# A nanobody against an ArnR1-like winged helix-turn-helix protein

The target was an ArnR1-like winged helix-turn-helix domain-containing protein from a Candidatus Aenigmatarchaeota archaeon, possibly just one domain of it. The site combined helical, strand and loop residues, and the binder was a 126-residue nanobody (VHH). All structures and binding outcomes here were computed, not measured.

Target sequence: MSRIPKESIYILRKLYTWNRIGNKYINVHYVFRAFPKRLRNKKLFKEWVNELVKLELVLLHKNGECISLNKHKLGEIESLIYS

Starting nanobody: QVQLVESGGGLVQAGGSLRLSCAVSGRVSNINRMGWFRQAPGKEREFVATINWSDGSTLYADSVKGRFTISRDTAKNMVFLQMNSLKIEDTALYYCAVILFAFDDDVGSVSAYTYWGQGTQVTVSS

Here is the predicted structure of the unmutated complex.
Amino acid sequence: MSRIPKESIYILRKLYTWNRIGNKYINVHYVFRAFPKRLRNKKLFKEWVNELVKLELVLLHKNGECISLNKHKLGEIESLIYS
Amino acid sequence: QVQLVESGGGLVQAGGSLRLSCAVSGRVSNINRMGWFRQAPGKEREFVATINWSDGSTLYADSVKGRFTISRDTAKNMVFLQMNSLKIEDTALYYCAVILFAFDDDVGSVSAYTYWGQGTQVTVSS
Repeated sequence: MSRIPKESIYILRKLYTWNRIGNKYINVHYVFRAFPKRLRNKKLFKEWVNELVKLELVLLHKNGECISLNKHKLGEIESLIYS
Repeated sequence: QVQLVESGGGLVQAGGSLRLSCAVSGRVSNINRMGWFRQAPGKEREFVATINWSDGSTLYADSVKGRFTISRDTAKNMVFLQMNSLKIEDTALYYCAVILFAFDDDVGSVSAYTYWGQGTQVTVSS
């Protein structure tokens, strides 16, 4: 079993599919709005993003308003997405 | 990876002043906002003040407006809380906190803040 919540993996998958890697960042609200309505909880979303940042899988941009995938962690990200 | 260390707490008589400091260390490249919270014995952690890192705008809890001033030094990655006209009710453990990830603008909520310090004790005596 993955230690990372399924919803955190969903964030990685969206960023990966949208090619938001390295300096190709996106406003976090677009990622939040891509969740199914049943999963749109602001408190949980913050927790999921914070964990990905602590793991260095996701990078923050524009004073933390935008995110992207860490290009140096793509192997680990792909492993999480396709497992 | 990010550590916050508070200092400047202590014992002070009512009506007195204290200045708290908080230093942010580690890999810090995207500070959105820093704030101060406090927790008195038997009570929940409550918002005190917060400052926007980029433009310096501030927000205060009603209970401290006019008495407390939050400020920042972006070059040193430090935030400060000047506490004047201290009251016995201000006795609490004071926490420094940072928002790195900017989402929802409820900046008075504990859940908005990513990293926390261990706290510095402020005790106000009569």

Numbering ran sequentially along each chain, without an antibody scheme. On the target, helices supplied V28, H29, F32 and much of the stretch from K42 to K54. Strands supplied L60 and E65, and the loop between them supplied N63 and G64.

The starting nanobody made most of its contacts through CDR3. Its F101 lay against target V28, F45, K46, V49 and L60, and its F103 against target V28, H29, F32, K42 and F45. Between them, binder A102 shared a backbone hydrogen bond with target G64. Binder D104, T114 and Y115 touched target K42, N50 and K54, respectively. In CDR1, N30 and N32 hydrogen-bonded to the target backbone at L60 and N63.

Each mutant was made from, and compared with, the best design so far, called the baseline. All mutations were in the binder.

## CDR3 across the helices and the G64 loop

Under L100T, F101Q, S111Q and T114W, the predicted interface became far weaker. The mutant could not be placed reliably on the target, so its new contacts were unknown. Glutamine replaced a ring that had covered a largely hydrophobic patch, and tryptophan added bulk where threonine had met target N50. Either could have hurt, although neither was separated from the mutations at binder L100 and S111, which had only grazed the target.

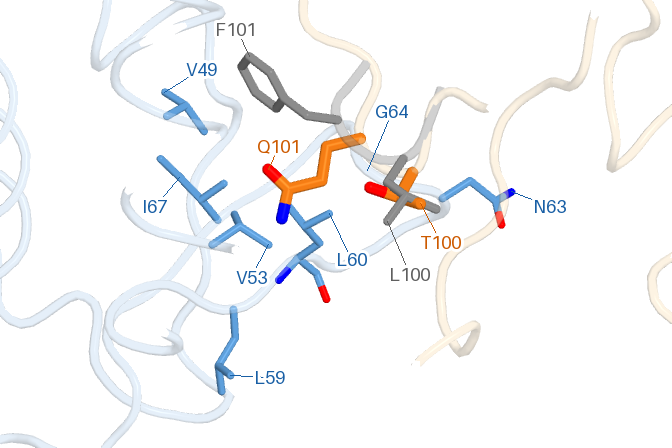
F101Q and L100T overlaid on the baseline pose near target V49, V53 and L60, with old side chains gray, new ones orange and target residues blue. In every panel, a dashed line is a polar contact in that particular model; the description keeps to bonds found in a majority of the models.

Against the target, L100K, F101N and A102P made for a far worse predicted binder, again with no dependable pose. Binder position 101 once more became polar, now beside a charged lysine. Proline also lacks a backbone NH and restricts the chain, so it may have disrupted the hydrogen bond that alanine had made with target G64.

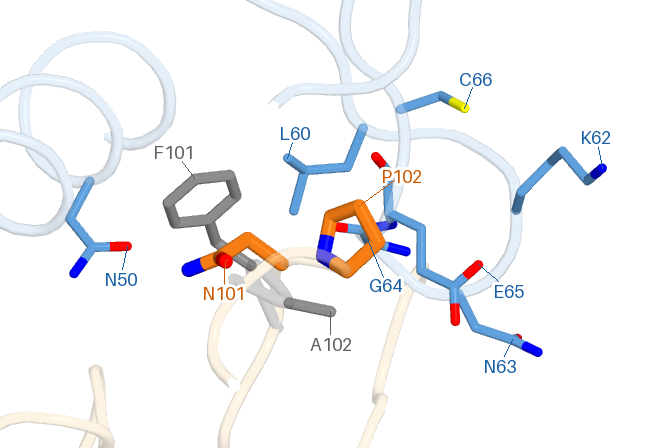
F101N and A102P overlaid on the baseline pose near target L60, G64 and E65.

With A102Y and S109D, predicted affinity improved greatly. Tyrosine kept the backbone bond to target G64 and extended onto E65. Aspartate reached target K43, an oppositely charged neighbor, where serine had made no lasting contact. Elsewhere, binder D104 gained a salt bridge to target K46, binder F103 a backbone hydrogen bond to target H29, and binder S111 a contact with target E47. The CDR1 hydrogen bonds to target L60 and N63 were lost, suggesting that a better seated CDR3 outweighed them. Both mutations entered the baseline.

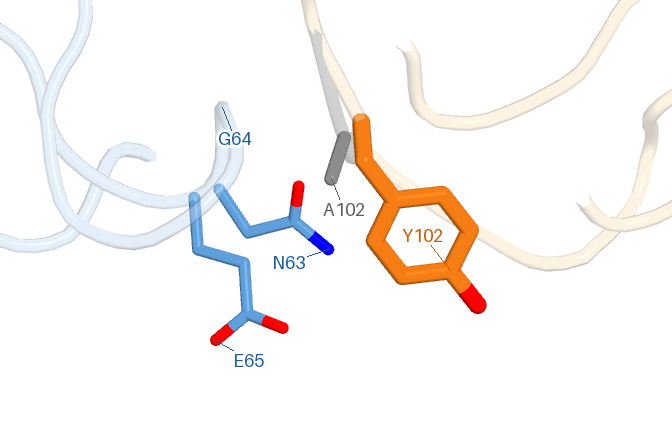
A102Y beside target N63, G64 and E65.

As a result of L100V, F101L and A112S, predicted affinity was gained. Valine settled against target L60, which the old leucine had only brushed. The new L101 kept target V49, N50 and L60 but gave up V28, F45 and K46, so the ring's wider reach was apparently dispensable. Serine supplied a hydroxyl and hydrogen-bonded to target K46. Binder D104 also came to lie against that lysine, while binder D109 drew back from target K43. All three mutations were carried forward.

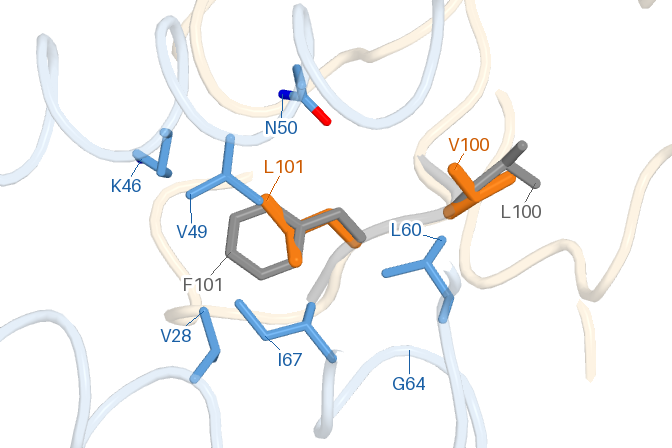
F101L and L100V among target V28, K46, V49, N50 and L60.

The prediction for Y102G, F103Y and S111F was, in a word, worse, and by a wide margin. Glycine retained the bond to target G64 but had no side chain to lay on E65. Tyrosine at 103 kept target V28, H29 and K46 but lost F32, K42, F45 and the backbone bond to H29, perhaps because its hydroxyl suited that aromatic patch poorly. Phenylalanine at 111 lost contact with target K46. New bonds elsewhere, including a salt bridge from binder D105 to target K46, did not compensate.

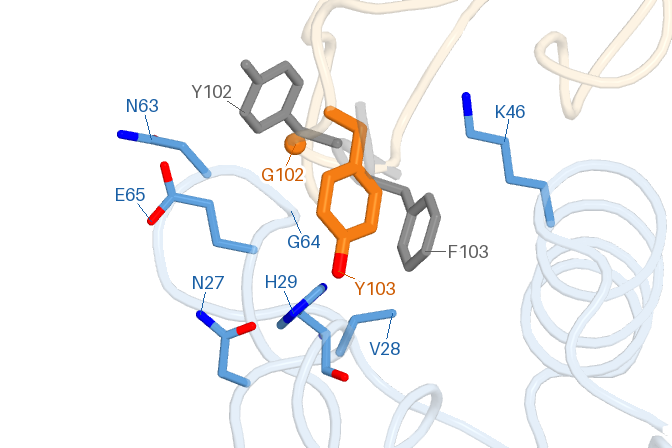
F103Y and Y102G with target V28, H29, K46, G64 and E65.

## CDR1, CDR2 and the flanks of CDR3

Under S29Y, L101Q, Y102H and Y115D, the modelled interface became much weaker, and no trustworthy pose emerged. In the baseline, binder L101 had covered target V49, N50 and L60, while binder Y102 and Y115 had rested on target E65 and K54. Smaller or more polar replacements plausibly cost that packing. The effect of enlarging binder S29, at the fringe of target L60, could not be separated out.

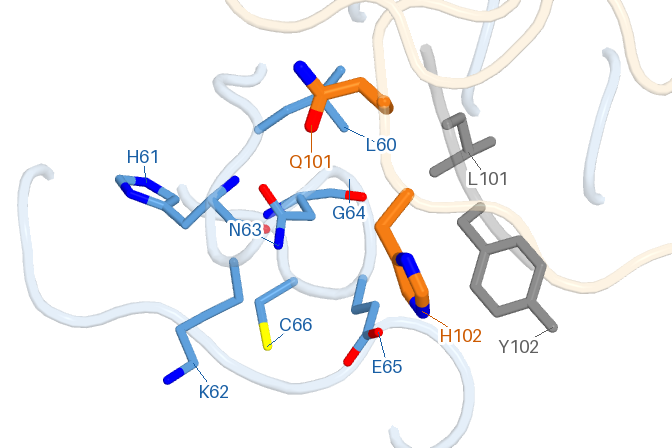
L101Q and Y102H overlaid on the baseline pose near target L60, G64 and E65.

N30G, L101I, Y113D and Y115R made for a much poorer binder in the prediction, with its placement unresolved. Glycine removed the side chain that had touched target N63, and isoleucine changed the shape presented to target V49, N50 and L60. Aspartate added a charge near target N50, while arginine put a positive charge where tyrosine had met target K54. Repulsion there was one possible cause among several.

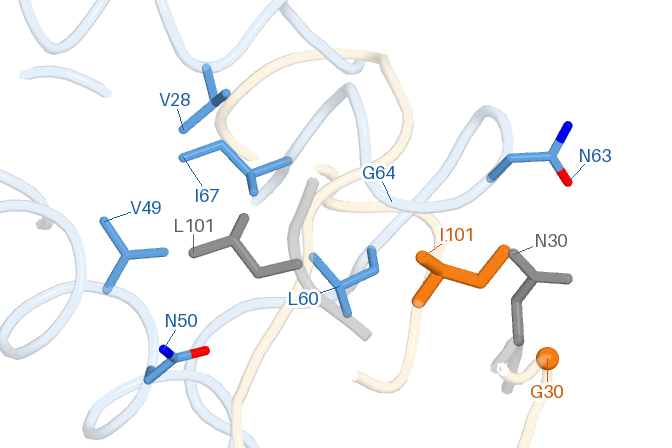
L101I and N30G overlaid on the baseline pose near target V49, N50, L60 and N63.

With N52R and I99R, computed affinity worsened sharply. Neither position, in CDR2 and CDR3 respectively, held a stable target contact before or after. Even so, binder L101 lost target N50 and L60, and binder D104 stopped packing against target K46, although binder D109 gained a salt bridge to it. The effect seemed indirect, and the contacts did not reveal its cause.

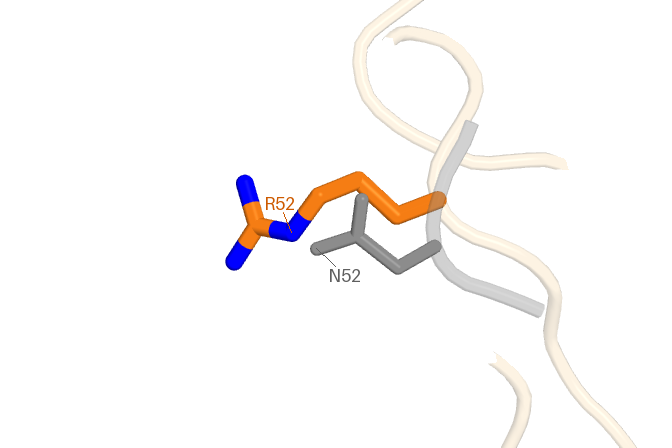
N52R, with no target residue near enough to be drawn.

As a result of N30R, N32L, R33A and I99R, predicted affinity rose. Arginine at 30 kept the contact with target N63 and added a hydrogen bond, while leucine at 32 newly packed against the same residue. Binder positions 33 and 99 still had no lasting contact. Binder S111 gained a hydrogen bond to target K46, and binder L101 lost target L60. A firmer hold on the N63 loop was a reasonable explanation. I99R had now appeared in both a loss and a gain, leaving its own effect unclear. All four mutations joined the baseline.

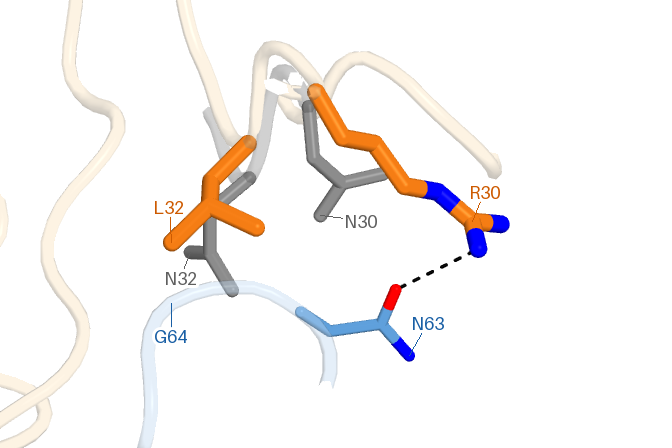
N30R and N32L beside target N63 and G64.

## Around target E65, K46 and N50

Summed up briefly, the prediction for L101I, Y102E and S112D was far worse. Isoleucine traded target K46 for L60. Glutamate kept the bond to target G64 and the contact with E65, but set one acid beside another. Aspartate turned the hydrogen bond to target K46 into a salt bridge, while binder S111 lost its own hydrogen bond to that lysine. Charge repulsion may have mattered, though the contacts changed little for so large a drop.

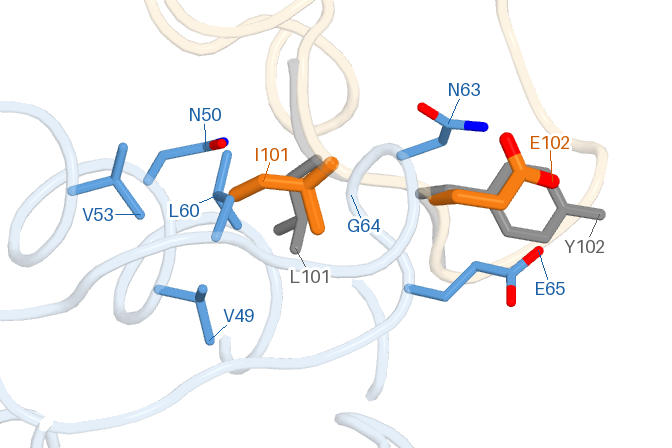
L101I and Y102E with target V49, N50, L60, G64 and E65.

Under Y102H, D104Y and D106Y, the interface was predicted to be far weaker. Histidine preserved the old tyrosine's contacts, and binder position 106 remained marginal. Tyrosine at 104 lay against target H29 and K42, giving up the salt bridge to K46. Binder F103 also lost its backbone bond to target H29, and binder S111 its packing against target K46. Losing the charge pair was a likely contributor, though it was not tested alone.

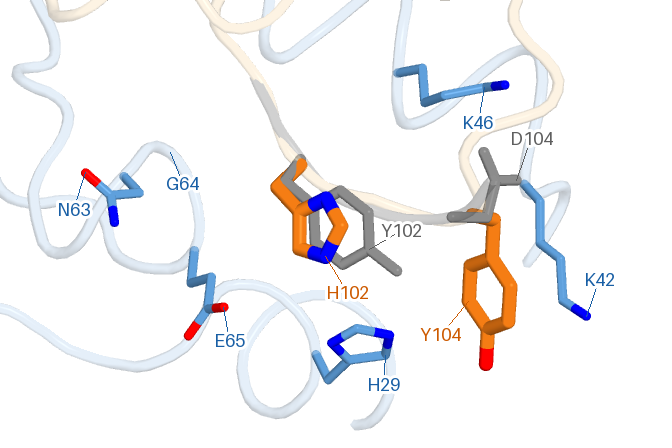
Y102H and D104Y with target H29, K42, K46 and E65.

Against the target, R30V, F103Q and S112D made for a far worse modelled binder. Valine let go of target N63. Glutamine exchanged the phenylalanine's broad contact with the helices for a hydrogen bond to target K46, probably a poor trade. Aspartate at 112 again bridged to that lysine, but binder D104 lost its salt bridge and binder S111 its hydrogen bond there, suggesting that the new acid displaced existing partners.

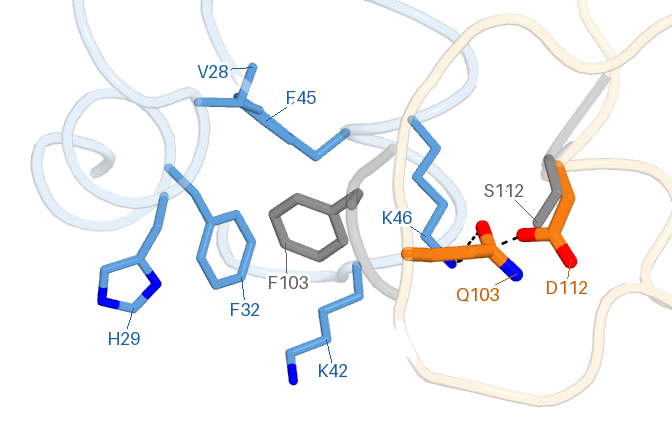
F103Q and S112D among target V28, H29, F32, F45 and K46.

With V100S and T114D, expected affinity fell steeply, and the pose became uncertain. Valine had offered a nonpolar surface to target L60. Threonine had hydrogen-bonded to target N50 while lying against N50 and V53, a role suited to its hydroxyl and methyl groups. Both replacements removed nonpolar surface, which may explain the loss.

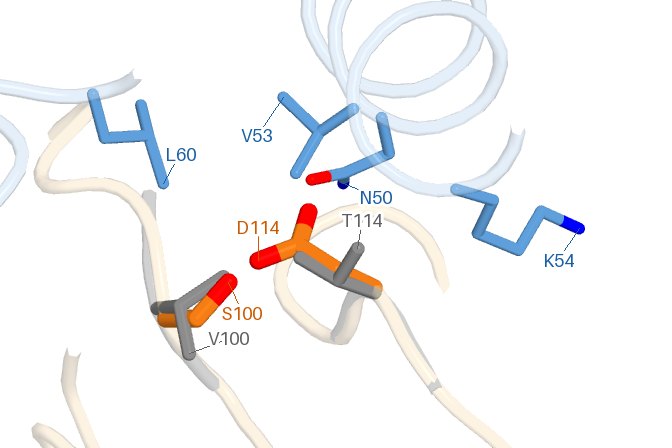
T114D and V100S overlaid on the baseline pose near target N50, V53, K54 and L60.

As a result of V100L and Y102R, predicted affinity was neither appreciably gained nor lost. Leucine met target L60 as valine had. Arginine kept the backbone bond to target G64 and the packing against E65, and added a salt bridge to E65. The pair looked like a workable alternative, but was not carried forward.

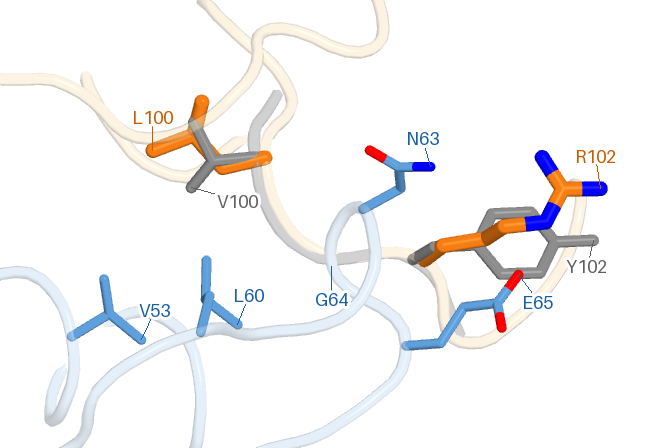
Y102R and V100L with target L60, G64 and E65.

## The F32 and F45 patch, the N63 loop and K43 on the target

For R30Q, F103W and Y113L, the predicted verdict was much worse, with no reliable placement. Tryptophan may have been too large for the patch that phenylalanine had occupied around target V28, F32 and F45. However, the mutant also lacked the arginine that had bonded to target N63 and a tyrosine that had skimmed target N50, so size was only one candidate.

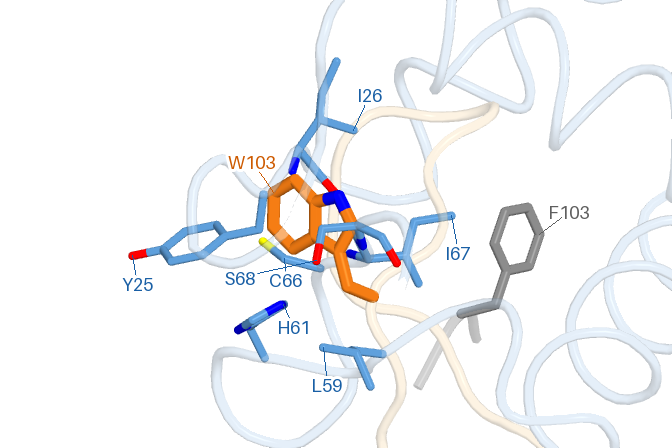
F103W overlaid on the baseline pose, with target Y25, I26, H61 and I67 among the residues drawn.

Under R30L, Y102D, F103L and D109E, the computed interface weakened greatly. Leucine at 30 lost target N63 and only brushed L60. Aspartate at 102 kept the backbone bond to target G64 but brought a like charge close to E65. Leucine at 103 retained much of the helical patch, yet lost target F32 and the backbone bond to H29. Glutamate at 109 stayed peripheral. Repulsion and lost contacts probably acted together.

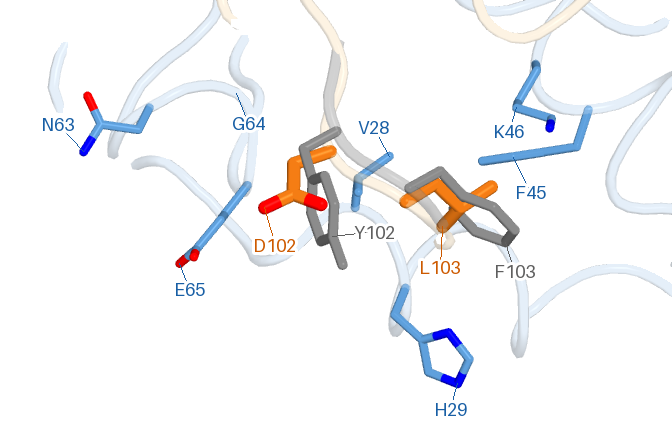
F103L and Y102D with target V28, H29, F45, K46 and E65.

R30H and D109W made for a far worse predicted binder, one that could not be positioned with confidence. Histidine may have been too short to reproduce arginine's bond to target N63. Tryptophan replaced a small acid at the edge of target K43 with a bulky neutral ring. Neither mutation was tested alone.

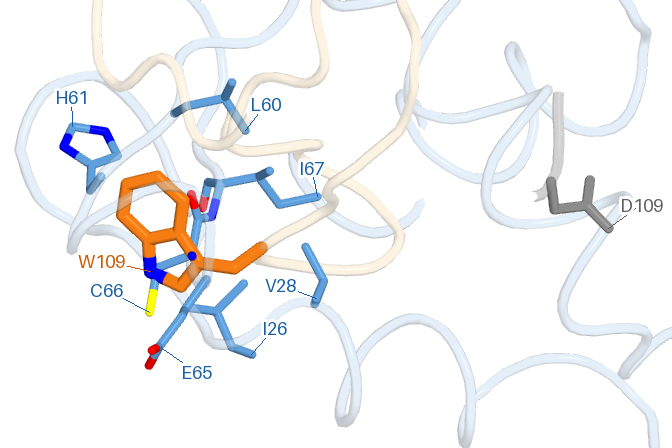
D109W overlaid on the baseline pose, with target V28, L60, H61 and E65 among the residues drawn.

## The whole interface

The best design was the baseline carrying N30R, N32L, R33A, I99R, L100V, F101L, A102Y, S109D and A112S. It was predicted to bind far better than the starting nanobody, with a confidently modelled interface.

Final nanobody: QVQLVESGGGLVQAGGSLRLSCAVSGRVSRILAMGWFRQAPGKEREFVATINWSDGSTLYADSVKGRFTISRDTAKNMVFLQMNSLKIEDTALYYCAVRVLYFDDDVGDVSSYTYWGQGTQVTVSS

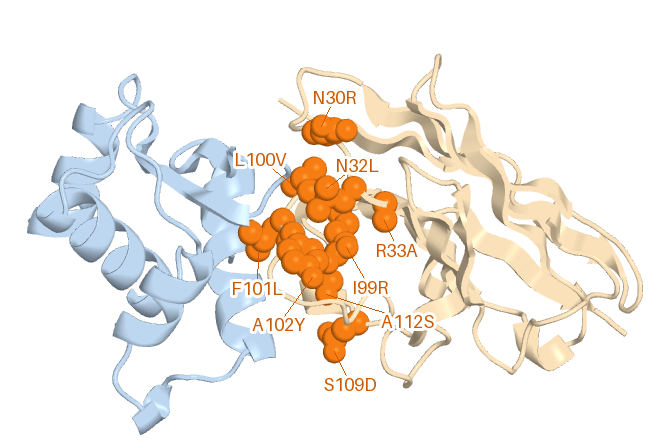
The whole final complex, with the target pale blue, the binder pale orange and side chains that differ from the start as orange spheres.

The predictions favored a nonpolar CDR3 core, with valine or leucine at 100 against target L60, leucine at 101 against target V49, and phenylalanine at 103 across target V28, H29, F32 and F45. At binder position 102, they favored a backbone able to bond to target G64, with tyrosine or arginine lying along target E65.

Around that core, they favored complementary polar partners. Binder D104, S111 and S112 gave target K46 an acid and small hydrogen-bonding neighbors. Binder T114 served target N50 and V53, binder Y115 covered target K54, and binder R30 and L32 held target N63.

Because mutations always came in groups, the warnings were less certain for any single position. The predictions disfavored mutants that replaced binder F103, D104, T114, Y115 or the acquired R30, made 100 or 101 polar, put isoleucine at 101, placed an acid, glycine, proline or histidine at 102, or added another acid beside target K46 at 112.